# Shaping a nanobody against an acyl-CoA thioesterase

The starting design was a 118-residue nanobody modelled against an acyl-CoA thioesterase from a Bdellovibrionales bacterium. All structures and outcomes here were computed, and only experiments could confirm them.

Target sequence: MAQTYTEPYQVFLDDIDYWGVVSHHKWIAIFERLRTKAFAEPFKELLGAGFGLVVAGLTVSYKKPGIFNQKLTVEITPQSVGRASFEVKQVARDEKGEVLVEANVHLVYVDRAGRPVKVPDDARKRFLE

Starting nanobody: QVQLQESGGGLVQPGGSLRLSCIASGRTSGIYIMGWFRQVPGKERTFVSGIWLVNDYTYYVNSVKGRFTISRDRAKNTVYLQMNSLKPEDTAVYYCAARMELTDEDYWGQGTQVTVSS

Predicted structure:
């Protein structure tokens, strides 16, 4: 998964507020759904038996508004892996490739009690590959 | 506190033009978007056009694209709405608005009447 995972996204009416732009919190939800899709196959075994990935930190930069019916590309790119954590970068781009929003996401691997646990070696290797 | 003062409204014939101005004063350094809304009596206030102050990115509701242009003068803390090819449907009170970073608090002007009539 060391490569960028990319999907199309079309801005819909539920995404916008009364200024006609995508609400700040909607970008977080859009990025969350992308993470779910990107991790589904490569990390299927990590996410079983009550284990999971939780967001422990998030920074977001809003550079341009998203507007109704705009067609975007949303991306997730691996950055690094720690003992119990992953870092990813997520970006939303317009059709010209210009950045609308970007985020850095700190994910922690947890057991069913919510405690941080070591990322298995093969999952670490797959994330960096 | 941010204060917004609109001007430039009036009566114009269909096909005519008007230019609205909005001067922002007070604590303006935290404003990240300014724009225009309009309201017809008995209806909700609706978005018309906005400008992102960090990079002057502009955007419009579909019904005014190609006819209205938002712009600004950084030195004067002023935002303009150039309204061309005006239609009776554009008749409304036009409000200037500003949104503050961090809090997302919105500030509103008093409104200026635009009437498009034969």

Numbering runs sequentially along each chain, without an antibody scheme.

The nanobody sat around a target loop bearing Tyr18 and Trp19, enclosing the pair with its own Ile33, Phe37, Phe47, Ala97, Arg99, Asp106 and Trp108. Its CDR2 loop lay along the target's Lys63, Lys64 and Pro65, while Tyr32 in CDR1 rested on target His24. Each round tested one swap against the best sequence so far, called the working design.

## Round 1: I33F

Swapping Ile33 in CDR1 for phenylalanine left the rank about the same, and isoleucine stayed. It had packed against target Trp19. The variant could not be placed reliably, so how the larger ring fitted remained unknown.

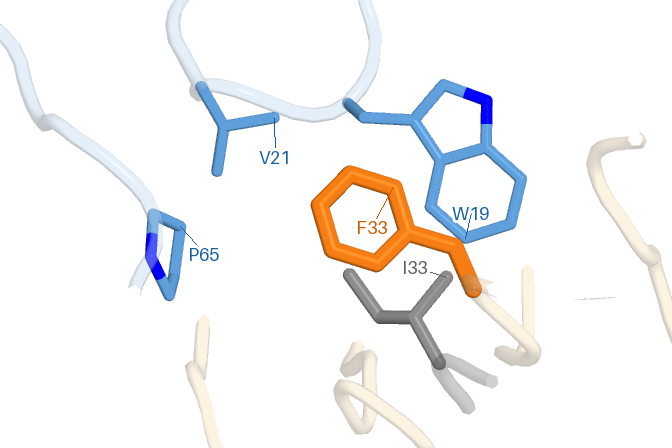
I33F near target Trp19, Val21 and Pro65, with the old side chain gray, the new one orange and target residues blue. Dashes in these pictures mark polar contacts in a single prediction; a bond that most other predictions lack is treated as absent in the text.

## Round 2: Y59F

Y59F, in CDR2, ranked about level with the working design and was not kept. The binder's tyrosine had hydrogen-bonded to the backbone of target Trp19 and leaned on Val21 and Pro65. Phenylalanine lacks the hydroxyl, so the ring may have mattered more than the bond, though no dependable structure confirmed this.

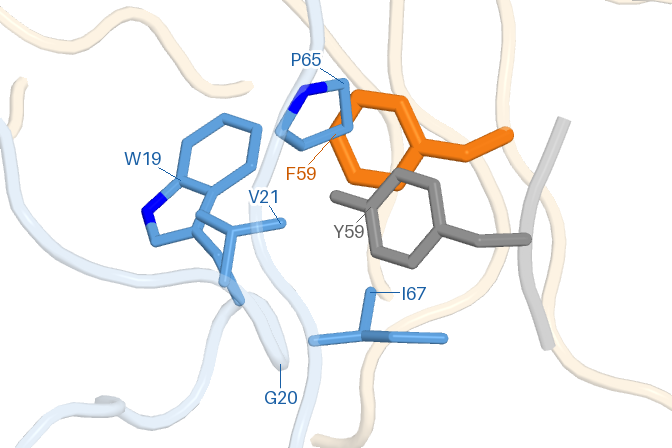
Y59F with target Trp19, Val21, Pro65 and Ile67.

## Round 3: R99F

With phenylalanine replacing Arg99 in CDR3, the design ranked lower. Arginine had formed a salt bridge with target Asp17 while lying against Trp19. The new arrangement was uncertain, but an uncharged ring cannot make that bridge, a likely reason for the drop.

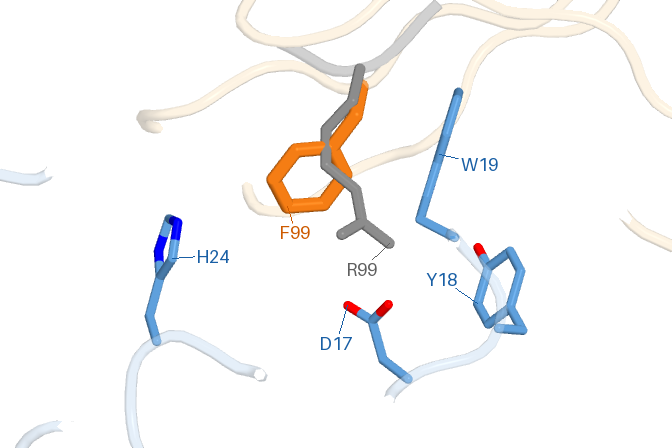
R99F beside target Asp17, Tyr18, Trp19 and His24.

## Round 4: D104L

The CDR3 swap D104L made little difference to the rank and was set aside. Aspartate had only grazed target His24, and leucine did likewise. A greasy side chain generally helps when it gets buried, and this one apparently found little to cover.

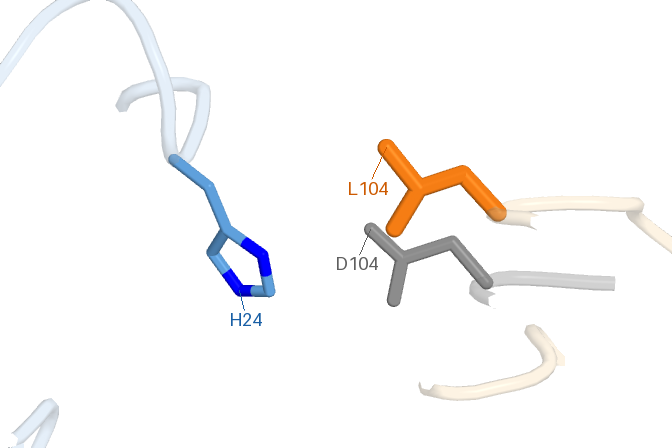
D104L next to target His24.

## Round 5: G35Q

Glutamine in place of CDR1's Gly35 ranked lower. Glycine, which has no side chain, had just brushed target Trp19. Glutamine may have crowded the space that the tryptophan occupied, although the variant gave no trustworthy structure to check.

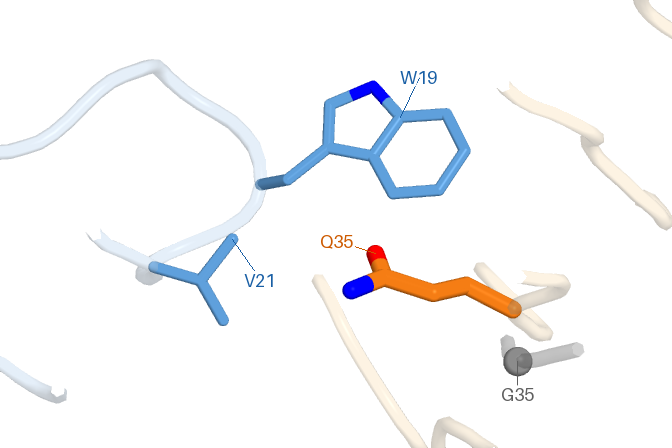
G35Q with target Trp19 and Val21.

## Round 6: D104G

Trimming the binder's Asp104 to glycine left the rank essentially unchanged, so aspartate remained. Its faint contact with target His24 disappeared. Together with the leucine result, this suggested that the side chain contributed little at this stage.

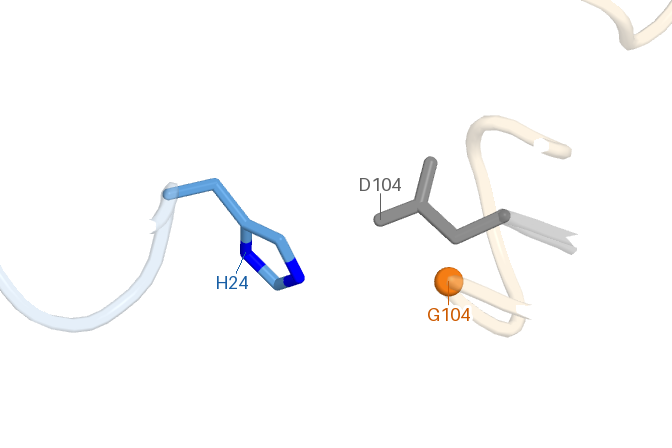
D104G alongside target His24.

## Round 7: D106L

The design ranked lower with D106L in CDR3. Aspartate had both packed against and hydrogen-bonded to target Tyr18 and Trp19. Those aromatic side chains carry hydrogen-bond donors, which a carboxylate can satisfy and leucine cannot. That probably explained the loss, though leucine's placement was unresolved.

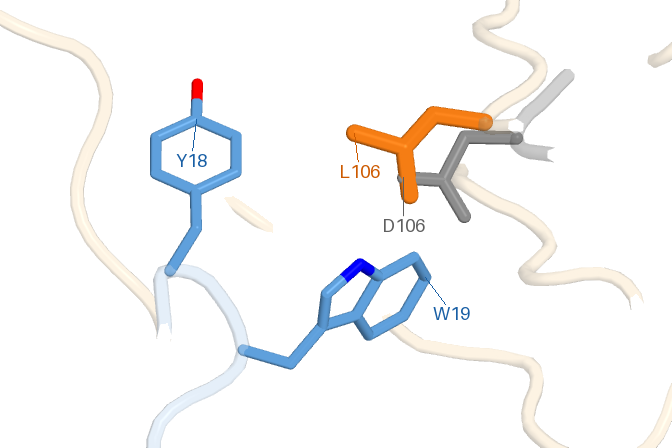
D106L beside target Tyr18 and Trp19.

## Round 8: A97I

A97I, at the base of CDR3, ranked lower. The small alanine had sat directly against target Trp19. No reliable model of the variant emerged, but as at binder position 35, added bulk plausibly left too little room for the tryptophan.

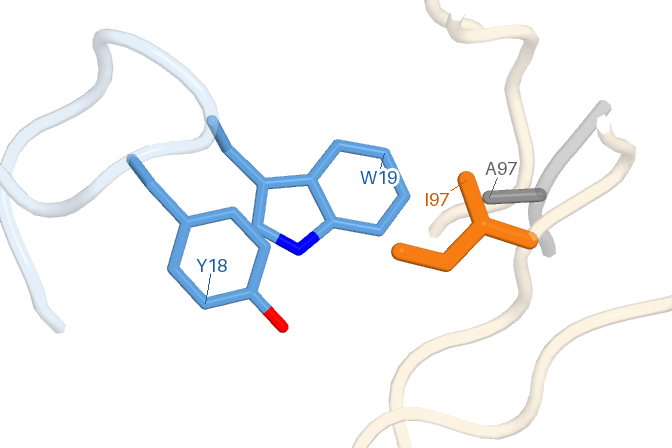
A97I near target Tyr18 and Trp19.

## Round 9: W52Y

Tyrosine in place of CDR2's Trp52 ranked higher, and this variant became the working design. Tryptophan had rested on target Pro65, whereas tyrosine also reached Tyr62 and Lys64. In CDR3, Glu101 gained a backbone hydrogen bond to target His24, and Asp104 settled against the same histidine. The slimmer ring may have let the whole nanobody seat more closely.

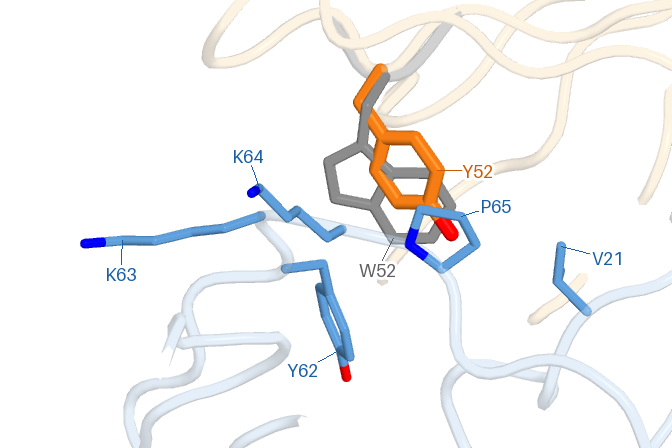
W52Y with target Tyr62, Lys63, Lys64 and Pro65, the old binder overlaid on the new pose.

## Round 10: M100D

M100D, in CDR3, ranked far higher and joined W52Y in the working design. Methionine had made no consistent target contact, and aspartate only skimmed target His24. Over in CDR2, Val54 and Asn55 gained packing against target Lys63.

These modest changes did not explain so large a gain. Aspartate might have favored a useful loop shape or suited the solvent better than methionine, but both ideas were conjecture.

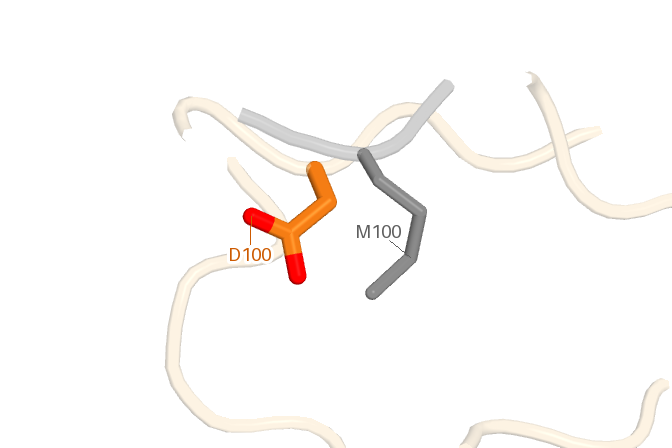
M100D, with no target residue close enough to draw.

## Round 11: I33L

Changing the binder's Ile33 to leucine moved the design higher, and the swap was carried forward with W52Y and M100D. Both side chains packed against target Trp19. Elsewhere, binder Tyr32 gained a hydrogen bond to the backbone of target His24, and binder Glu101 met target Tyr62.

Leucine matches isoleucine in size but branches farther from the backbone. Since the bigger phenylalanine had brought no gain, shape seemed the likelier cause.

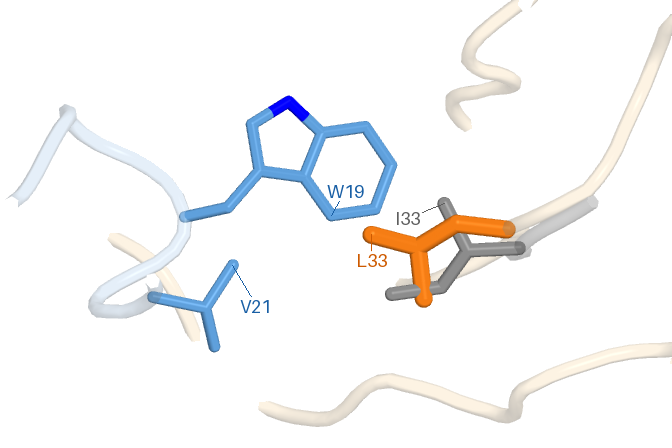
I33L beside target Trp19 and Val21.

## Round 12: Y52S

Serine at CDR2 position 52 ranked far lower than the working design. Tyrosine by now spanned the target from Tyr62 to Pro65, and serine kept only Pro65. Binder Tyr32 lost its bond to the target's His24 backbone and its packing on Tyr62, while binder Asn55 stopped packing against target Lys63.

A new contact between binder Tyr59 and target Ile67 did not compensate. The ring at 52 appeared to support its neighbors' contacts as well as its own.

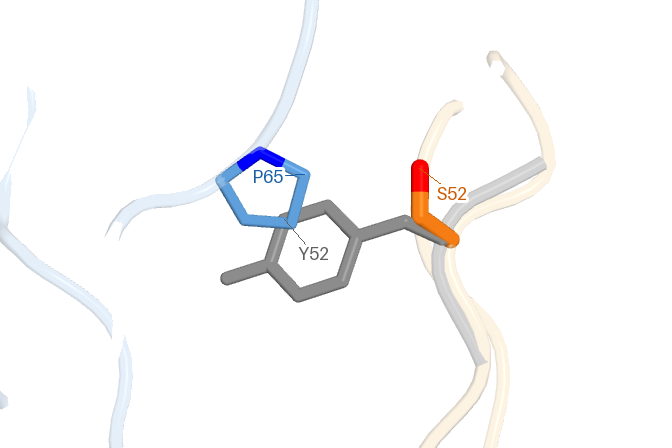
Y52S with target Pro65, the old binder overlaid on the new pose.

## Round 13: L33T

The CDR1 swap L33T ranked lower. Threonine still touched target Trp19, but binder Tyr32 and Tyr59 lost their hydrogen bonds to the target backbone, and binder Arg99 came away from target His24. Being shorter and more polar than leucine, threonine probably filled this hydrophobic spot less well.

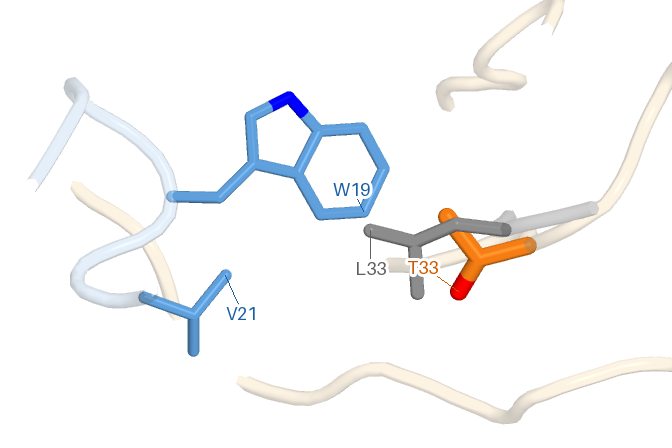
L33T near target Trp19 and Val21.

## Round 14: Y52K

Replacing the binder's Tyr52 with lysine sent the design far lower. Tyrosine had offered a flat face to the target stretch from Tyr62 to Pro65. The variant's pose was uncertain, but a flexible chain would be a poor substitute for that ring, and its positive charge may have been unwelcome near target Lys63 and Lys64.

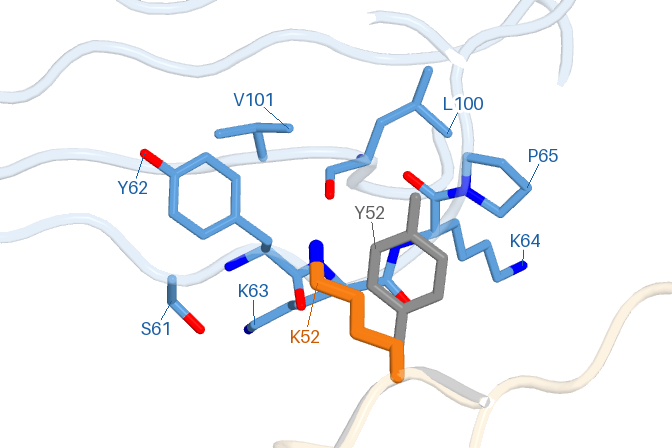
Y52K with target Tyr62, Lys63, Lys64 and Pro65, the variant overlaid on the working design's pose.

## Round 15: Y32L

Y32L, in CDR1, ranked far lower. Tyrosine had hydrogen-bonded to target His24, including its backbone, and packed against both His24 and Tyr62. Leucine made no lasting contact. In CDR2, Tyr52 also lost target Tyr62, and Val54 and Asn55 lost their packing on target Lys63.

Binder Glu101 gained a hydrogen bond to target His24, and binder Asp106 gained packing on target Tyr18, but these apparently could not replace a ring tipped with a hydroxyl.

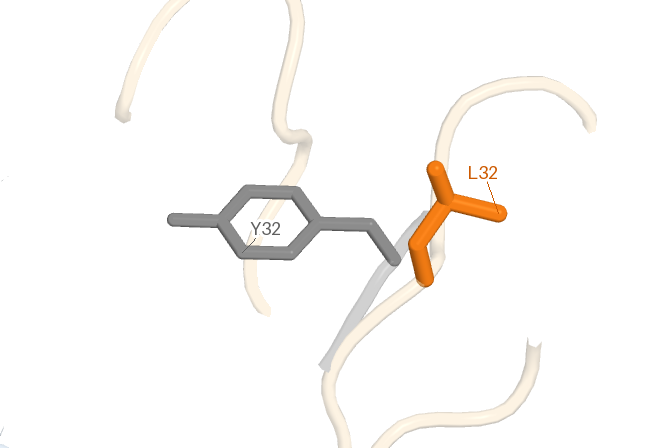
Y32L, the old binder overlaid on the new pose, with no target residue near enough to draw.

## Round 16: N55A

With alanine replacing CDR2's Asn55, the rank held roughly steady, and the working design kept asparagine. The hydrogen bond to the backbone of target Lys63 vanished, while packing against that residue survived. The bond thus seemed dispensable, perhaps because water could take its place.

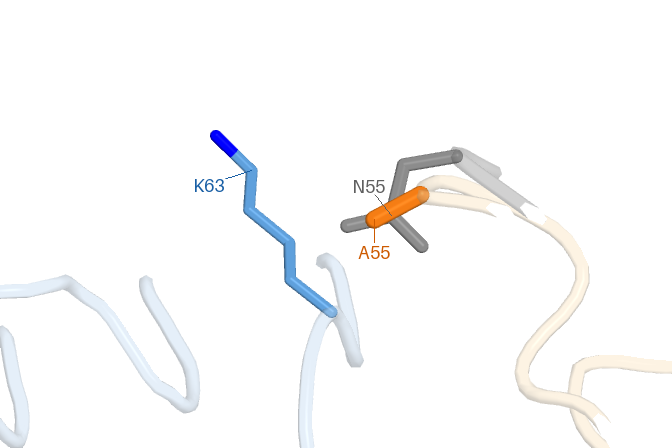
N55A next to target Lys63.

## The final design

The best design combined I33L/W52Y/M100D and ranked far higher than the start, with a confidently predicted interface.

Final sequence: QVQLQESGGGLVQPGGSLRLSCIASGRTSGIYLMGWFRQVPGKERTFVSGIYLVNDYTYYVNSVKGRFTISRDRAKNTVYLQMNSLKPEDTAVYYCAARDELTDEDYWGQGTQVTVSS

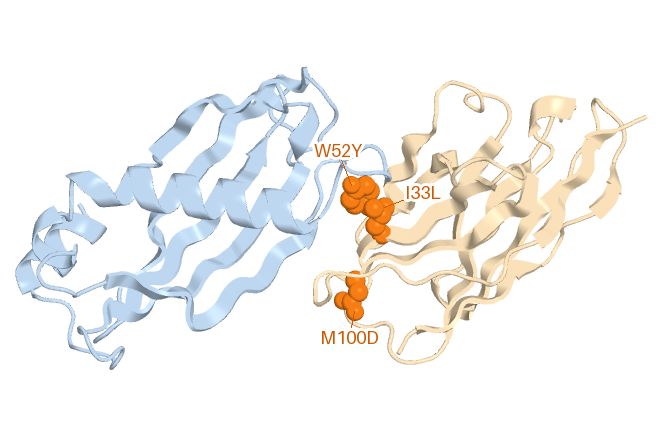
The final complex, with the target pale blue, the binder pale orange and the I33L/W52Y/M100D side chains as orange spheres.

## What this target wants from a binder

The predictions favored a fitted pocket for target Tyr18 and Trp19. On the binder, that meant leucine at 33, small residues at 35 and 97, and a lining of Phe37, Phe47 and Trp108, although these aromatics were never varied. Polar partners belonged there too: binder Arg99 for target Asp17, and binder Asp106 for target Tyr18 and Trp19.

Beyond the pocket, they favored binder tyrosines at 32, bridging target His24 and Tyr62, and at 52, covering target Tyr62 through Pro65. Aspartate was strongly preferred to methionine at binder position 100, for unclear reasons. Binder positions 55, 59 and 104 tolerated the swaps tried, though Asp104 was tested before it acquired its final hydrogen bond to target His25.

For predicted binding, the changes to avoid were added bulk at 35 or 97, hydrophobic replacements at 99 or 106, a small polar residue at 33, and loss of the aromatic ring at 32 or 52.